User: I have a 68-residue minibinder and its target, tryptophan synthase from flowering plants (Mesangiospermae).

Target: MCGPNNWGWAFNFQVAFIPYITAGDPDLATTARALKLLDHWGADIIELGLPYSDPFADGPVIQVVPQLSCPIAIFSYYNPISMHKMDWFMSALKDCGVQGLIVPDLPLEESASLRKEATRKNVDLVQLTTPTTEKHRMKAIAEASEGFVYLVSSVGVTGARPSVNPQVQLLLEEIKEVTAKPVAVGFGISKPEHVRQLSLWGADGVIVGSAIVKLLGEANSTEEGLKRVESFMSSLREALP

Starting design: IKEPPGLTFHDFRMFTFNKELWDDMKLRVASLEARGADPGEIQAAKEQAEEYRQHLLEHLEDVEKRQQ

In silico complex, binder last:
């Protein structure tokens, strides 16, 4: 690894662990504590869902984000961003020390102005691929993506067959043929087997969201929820040698 | 299928990902059928579309249970 980048050493020689949480779910105080917990636990990147247009208007979260040592990626939909001046939005992200932005409903062909503003503020605009992305588009998306490529694919099989979807192996191979950038895989990761299999298939990172959100929401207290999240993340890491 | 009102941000995120996967796979099936692709390829795509559809329905069912 040489030269500075927004993601530090997240995609070194081991699978990156990228937990996702939503700001304010179940509440902002819990979000602030979860950010500190996940950072201390050793998350390689934290993905933070931002449900509103003013990214850092709330007190507990805005106080914590600048203190975190791991890179932060904001997950936001496009409409809240486009309803404001993009330079304001990107300045707010930069001022809080955010490293990247993920906008899942913004297609590559409509992303040029947002990418220009992100580049001006040294915020990486991460692009997403899906299992149905055509090969020529996959190459273009990977070339445009900054930092890493987000592969949206359901890892687990619901219902009575909890095996990992083997299509994900083929998708990883296809993406790796067209880019040397790291590939992080979501969603649906909930078991150590998922992580083990994705590692064997060459994933550079694993994005864990719904399981964490569920643990925080179902807990009887913030303390219990945080303890369960830490134990869960540790169980996933233990799946790797 | 349209997203139900009152979704949390994370529910909306999960709905969006599942819906996109299902919609894209439906378009792939239609394209393969229109081109007269190999029947095995068409069948595999149909099975994948159904899997994404089931994921979407299960997510919506979970949301409905929480709202009751």
């Amino acid at each position: 690894m040489c030269g500075p980048n927004n993601w530090g050493w997240a995609f070194n020689f081991q699978v990156a662990f990228i937990p996702y949480i939503t700001a304010g779910d179940p509440d902002l105080a819990t979000t602030a504590r979860a950010l500190k917990l996940l950072d201390h636990w050793g998350a390689d990147i934290i993905e933070l869902g931002l449900p509103y247009s003013d990214p850092f208007a709330d007190g507990p979260v805005i106080q914590v984000v600048p203190q975190l040592s791991c890179p932060i990626a904001i997950f936001s939909y496009y409409n809240p961003i486009s309803m404001h001046k993009m330079d304001w939005f990107m300045s707010a992200l930069k001022d809080c020390g955010v490293q990247g932005l993920i906008v899942p409903d913004l297609p590559l062909e409509e992303s040029a102005s947002l990418r220009k503003e992100a580049t001006r503020k040294n915020v990486d605009l991460v692009q997403l691929t899906t299992p149905t992305t055509e090969k020529h588009r996959m190459k273009a998306i990977a070339e445009a993506s900054e930092g890493f490529v987000y592969l949206v694919s359901s890892v687990g099989v619901t219902g009575a067959r909890p095996s990992v979807n083997p299509q994900v192996q083929l998708l990883l191979e296809e993406i790796k043929e067209v880019t040397a950038k790291p590939v992080a895989v979501g969603f649906g990761i909930s078991k150590p087997e998922h992580v083990r299999q994705l590692s064997l298939w060459g994933a550079d990172g694993v994005i864990v969201g719904s399981a964490i959100v569920k643990l925080l929401g179902e807990a009887n207290s913030t303390e219990e929820g945080l303890k369960r999240v830490e134990s869960f993340m540790s169980s996933l890491r233990e799946a790797l040698p | 299928i349209k997203e139900p009102p009152g979704l949390t941000f994370h529910d909306f995120r999960m709905f969006t990902f599942n819906k996109e996967l299902w919609d894209d796979m439906k378009l792939r099936v239609a394209s393969l059928e229109a081109r007269g692709a190999d029947p095995g390829e068409i069948q595999a795509a149909k099975e994948q579309a159904e899997e994404y559809r089931q994921h979407l329905l299960e997510h919506l069912e979970d949301v409905e249970k929480r709202q009751q």

How does the binder sit?

Advisor: It has no reliably predicted placement on the target. All structures and outcomes here are computed, with no binding measurements behind them. Each variant is built from and compared with the reference, the best design so far.

User: Is R13D harmful or helpful to the complex?

Advisor: Harmful, by prediction. The mutation reverses a charge in the binder's first helix, but neither design is placed reliably enough for contacts to explain the loss.

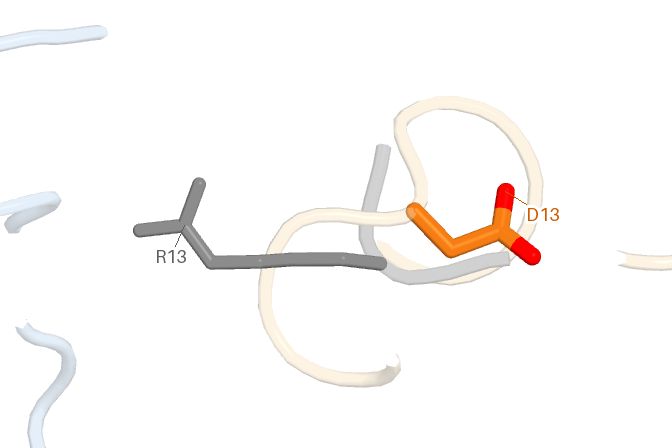
R13D, with the old binder overlaid on the new pose, the old side chain gray and the new orange; target residues, blue in close-ups, are too distant to appear. Dashes in these pictures mark polar contacts in a single prediction; the text counts only contacts that most of the models share.

User: Does the H10T/R13Y variant hold onto the target as well as the start?

Advisor: No, it is predicted to hold less well. The first helix trades histidine for a smaller threonine and arginine for an aromatic ring. Docking remains uncertain, so the cause is unclear.

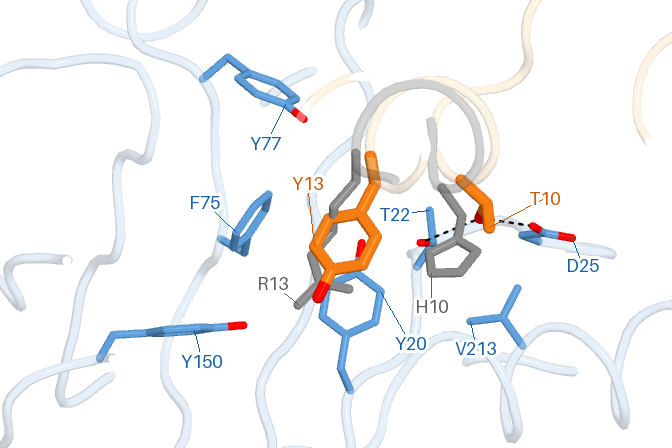
H10T/R13Y among target residues including Tyr20, Phe75, Tyr77 and Tyr150.

User: Would D24Y/E51H be worth keeping for binding?

Advisor: No, predicted binding declines. Each helix loses an acidic side chain, with no dependable pose to show why that matters.

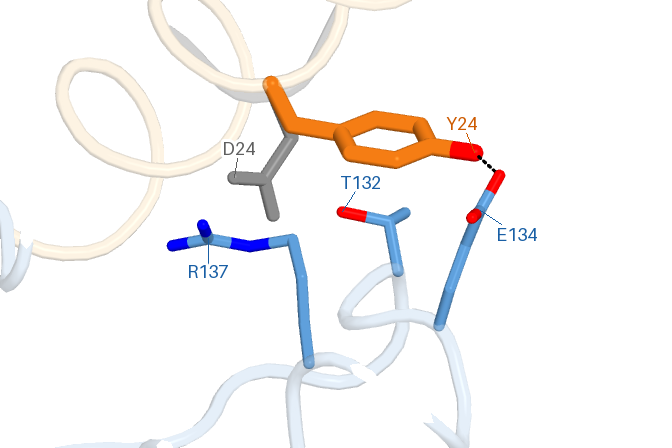
D24Y near target Thr132, Glu134 and Arg137, with the old binder overlaid on the new pose.

User: Weaker or stronger: the binder with Y52M?

Advisor: Weaker, as modelled. A flexible methionine replaces a ring in the second helix, and its contacts are unresolved.

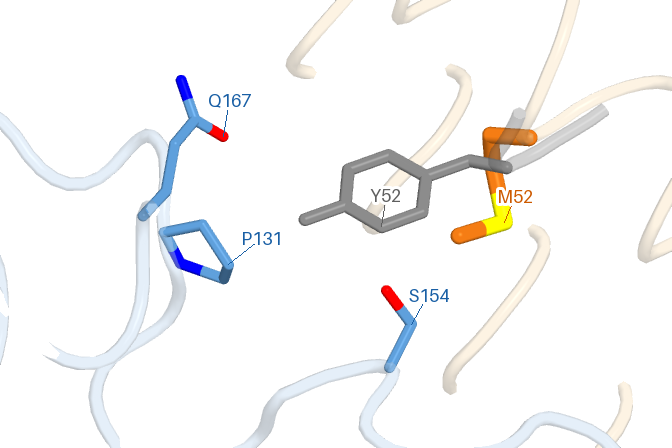
Y52M with target Pro131, Ser154 and Gln167.

User: Is the E51R/E58D variant predicted to be the better binder?

Advisor: No, predicted worse. It reverses one charge and shortens an acidic side chain in the second helix, again without a trustworthy placement. The start remains the reference.

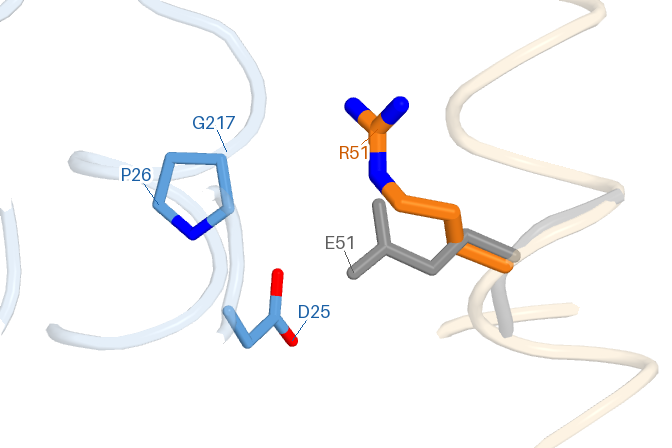
E51R near target Asp25, Pro26 and Gly217, with the old binder overlaid on the new pose.

User: Does F12K/H55D harm or help the complex?

Advisor: It helps greatly in the prediction and becomes the reference. The binder now has a defined pose, in which Asp55 on its second helix hydrogen-bonds to target Ser154 and forms a salt bridge with target Arg161. Lys12 on its first helix has no consistent partner. Either the charge pairing or the removal of phenylalanine could be responsible, since the mutations arrive together.

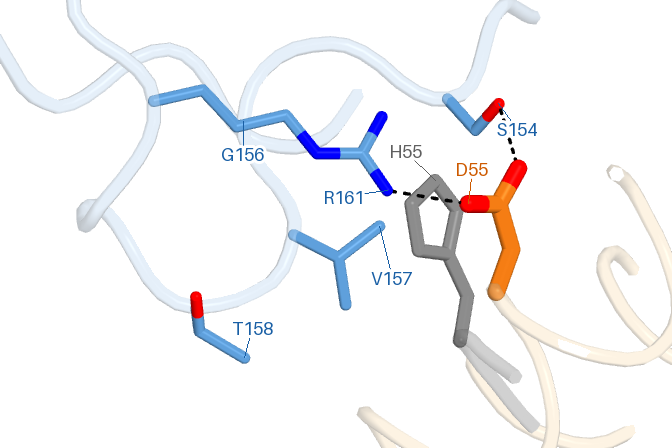
H55D with target residues including Ser154, Thr158 and Arg161.

User: Does the F17D variant hold on as well as this reference?

Advisor: No, its predicted hold is far weaker. Phe17, in the binder's first helix, nestles against target Phe75, Pro104, Leu128, Val152 and Phe187, while aspartate reaches only Val152. Putting a short, charged group in this hydrophobic pocket probably costs more than new contacts elsewhere repay, including a hydrogen bond from binder Arg13 to target Tyr150.

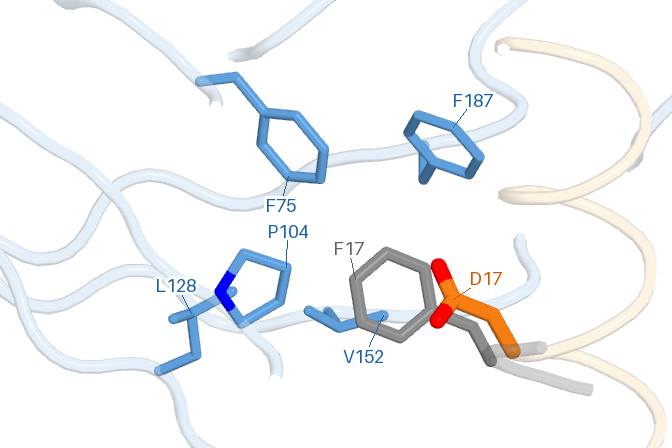
F17D with target Phe75, Pro104, Leu128, Val152 and Phe187.

User: If M25S were adopted, would it be worth keeping?

Advisor: Yes, predicted binding improves, and it joins the reference. In the first helix, Met25 only grazes target Thr132, whereas Ser25 rests against it and makes a backbone hydrogen bond. The helix seems to settle differently: binder Lys12 and Arg13 gain backbone hydrogen bonds to target Tyr77, while binder His10 leaves target Tyr20 and binder Asp24 leaves target Thr132.

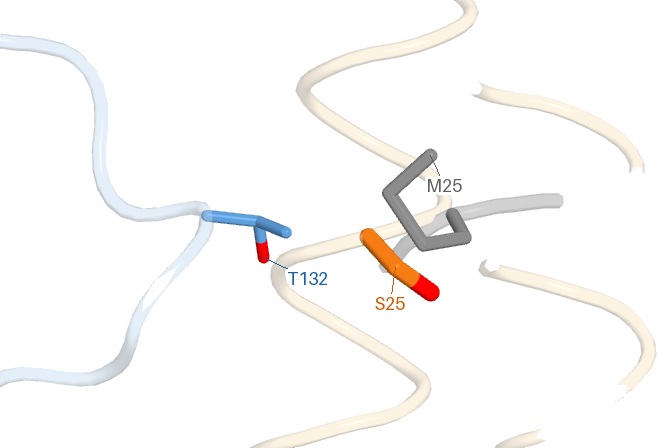
M25S beside target Thr132.

User: Weaker or stronger with S25A?

Advisor: Neither, by prediction, so the reference keeps Ser25. Alanine loses the packing against target Thr132 but retains the backbone hydrogen bond. Small size therefore seems to matter more here than the hydroxyl.

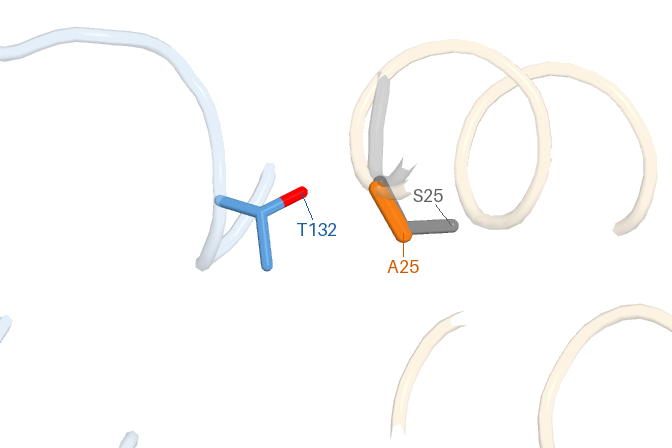
S25A beside target Thr132.

User: Is the M14E/E20M variant predicted to bind better?

Advisor: Yes, predicted better, and both first-helix mutations enter the reference. Binder Glu20 only skims target Pro104, Thr130 and Val152; Met20 lies against all three and Leu128 too. Binder Glu14 keeps methionine's contact with target Phe187 but loses Ser210. A nonpolar side chain plausibly suits the largely hydrophobic patch better than glutamate, though neither mutation is tested alone.

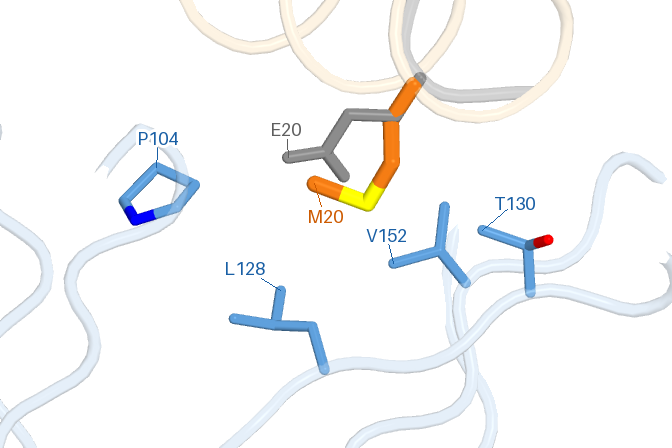
E20M with target Pro104, Leu128, Thr130 and Val152.

User: Is H10Q/M20Y harmful or helpful?

Advisor: Neither; it is modelled as roughly neutral, and the reference stands. Binder Gln10 touches target Ser210 and Val213, as histidine does. The binder's new Tyr20 keeps target Leu128, Thr130 and Val152, trades Pro104 for Thr129, and hydrogen-bonds to the Leu128 backbone. Binder Asp24 also gains a hydrogen bond to the backbone of target Thr133, so extra bonds need not bring a net gain.

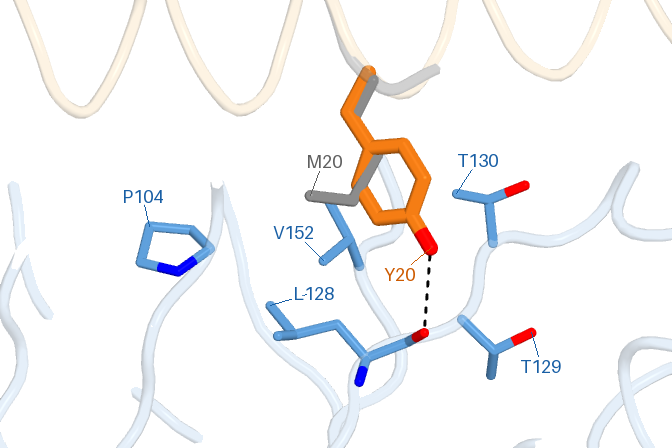
M20Y with target Pro104, Leu128, Thr129, Thr130 and Val152.

User: Does the R13L/N18V variant hold on as well as before?

Advisor: No, it is expected to hold less well. Binder Arg13 forms a salt bridge with target Glu47 and a hydrogen bond with Tyr150. Leucine loses both, though it still lies against target Tyr20 and Phe75 and adds Pro104 and a backbone hydrogen bond to Tyr77. Further along the helix, Val18 only brushes target Phe187, where Asn18 sits snugly, and binder Leu21 loses that ring too. Either set of losses could contribute.

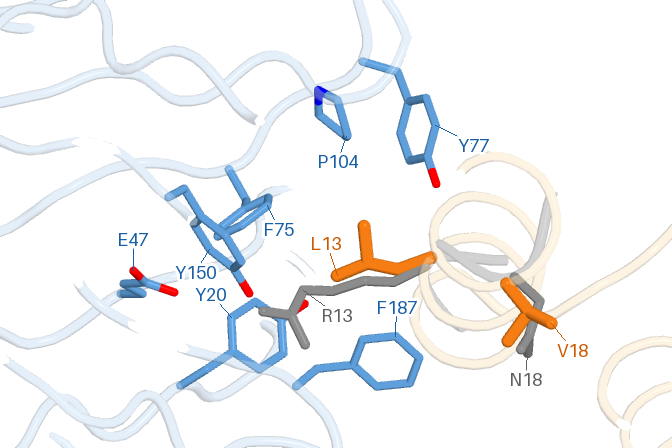
R13L/N18V with target residues including Glu47, Phe75, Tyr150 and Phe187.

User: Would K12W/M20W be worth adopting?

Advisor: No, computed binding falls sharply. Binder Trp12 keeps the backbone hydrogen bond to target Tyr77 but loses lysine's packing against it. Binder Trp20 retains target Leu128 and Thr130 while losing Pro104 and Val152. New hydrogen bonds from binder Asp24 to target Thr132 and Thr133 do not compensate. Tryptophan may be too bulky at one or both sites.

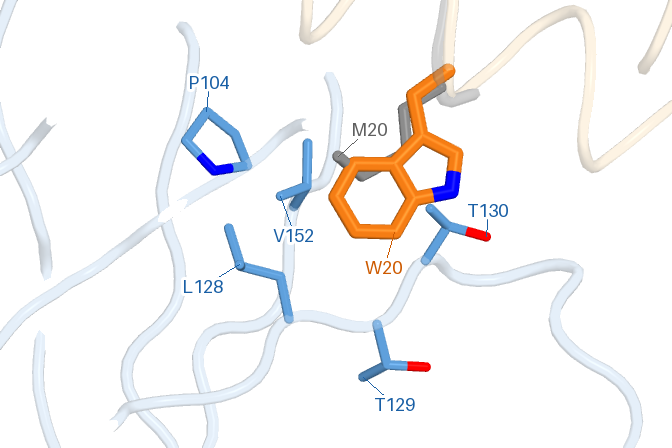
M20W with target Pro104, Leu128, Thr129, Thr130 and Val152.

User: Weaker or stronger: the binder with L27Y/D55L?

Advisor: Neither, as predicted, so the reference is unchanged. Position 27 in the first helix has no lasting target contact with either side chain. In this reference, binder Asp55 only grazes target Ser154 and Thr158, and leucine similarly brushes Ser154 and Arg161, so the earlier salt bridge appears dispensable. Elsewhere, binder Gln48 gains a hydrogen bond to target Gln167, and binder Met20 loses target Pro104.

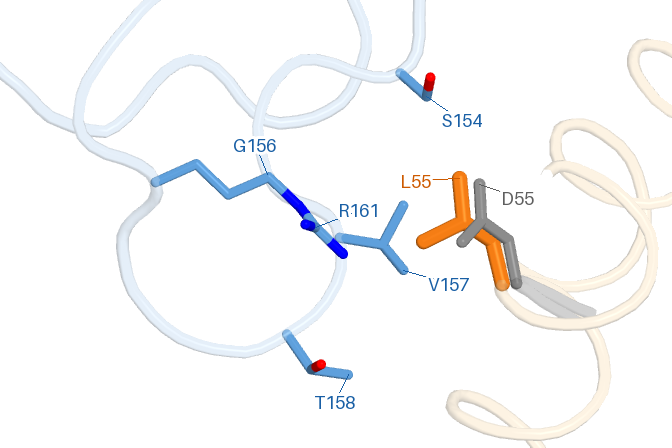
D55L with target residues including Ser154, Thr158 and Arg161.

User: Is the E58P variant predicted to be the better binder?

Advisor: No, predicted worse. Binder Glu58 scarcely reaches target Thr158, proline has no regular partner, and binder Asp24 gains packing against target Thr133, so contacts explain little. Proline lacks a backbone amide hydrogen and may disrupt the second helix.

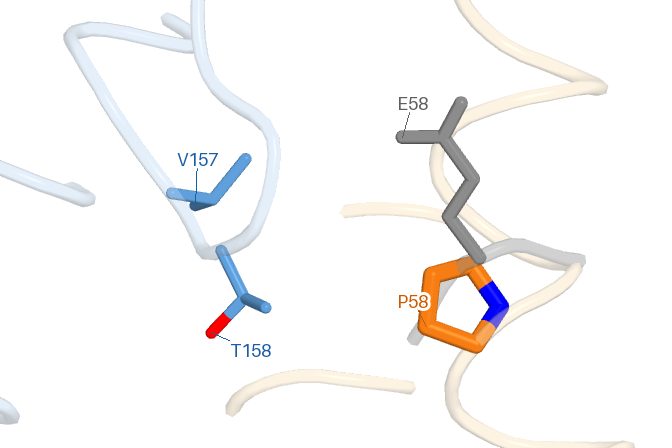
E58P near target Val157 and Thr158.

User: Is N18Y/R28E harmful or helpful?

Advisor: Roughly neutral in the prediction, and it is not carried forward. Binder Tyr18 keeps target Phe187 and adds Val157. Glu28, also in the first helix, leans on target Thr132 as arginine does, suggesting that this contact depends little on charge.

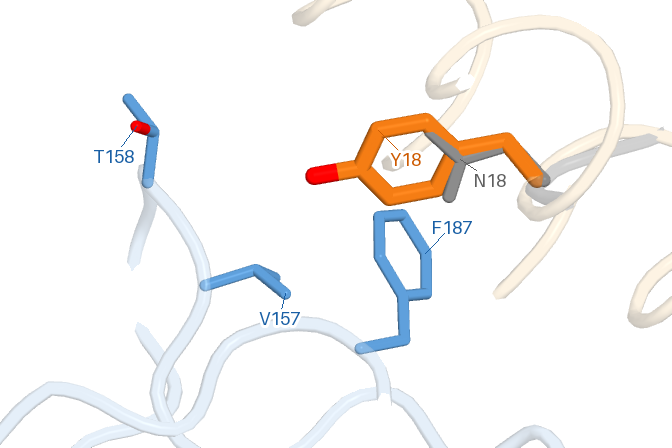
N18Y with target Val157, Thr158 and Phe187.

User: Which design is best overall?

Advisor: The one carrying F12K/M14E/E20M/M25S/H55D, predicted to bind far better than the start, with a confidently modelled interface.

Its sequence: IKEPPGLTFHDKREFTFNKMLWDDSKLRVASLEARGADPGEIQAAKEQAEEYRQDLLEHLEDVEKRQQ

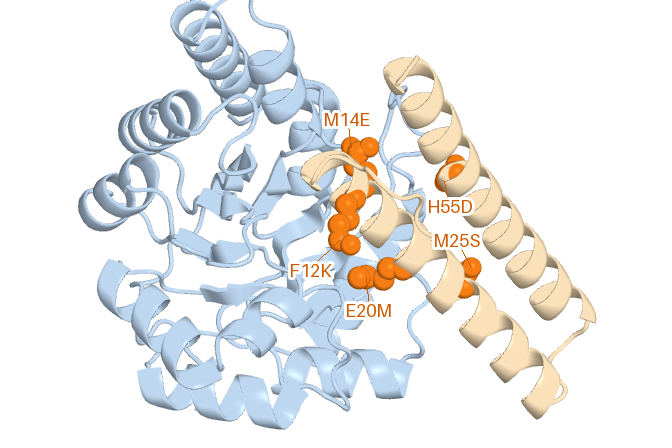
The whole final complex, with the target pale blue, the binder pale orange and side chains that differ from the start as orange spheres.

User: What does this target want from a binder?

Advisor: The predictions favor a first helix that presents a hydrophobic face with polar anchors. Binder Phe17 has the clearest support, set against target Phe75, Tyr150, Val152 and Phe187. Binder Met20 and Leu21 extend that face, and tyrosine appears tolerated at 20. Binder Arg13 pairs with target Glu47 and Tyr150, and a small serine or alanine at 25 fits beside target Thr132.

On contact evidence alone, binder Phe9 contributes by lying against target Phe75, Tyr77 and their neighbors. The binder also offers hydrogen bonds from Thr16 to target Tyr77, Asp24 to target Thr130 and Thr133, and Ser31 to target Glu134.

The predictions disfavor aspartate at binder position 17 and proline at 58. Less certainly, because the mutations come in pairs, they favor keeping Arg13, choosing lysine over a large aromatic at 12, and avoiding tryptophan at 20.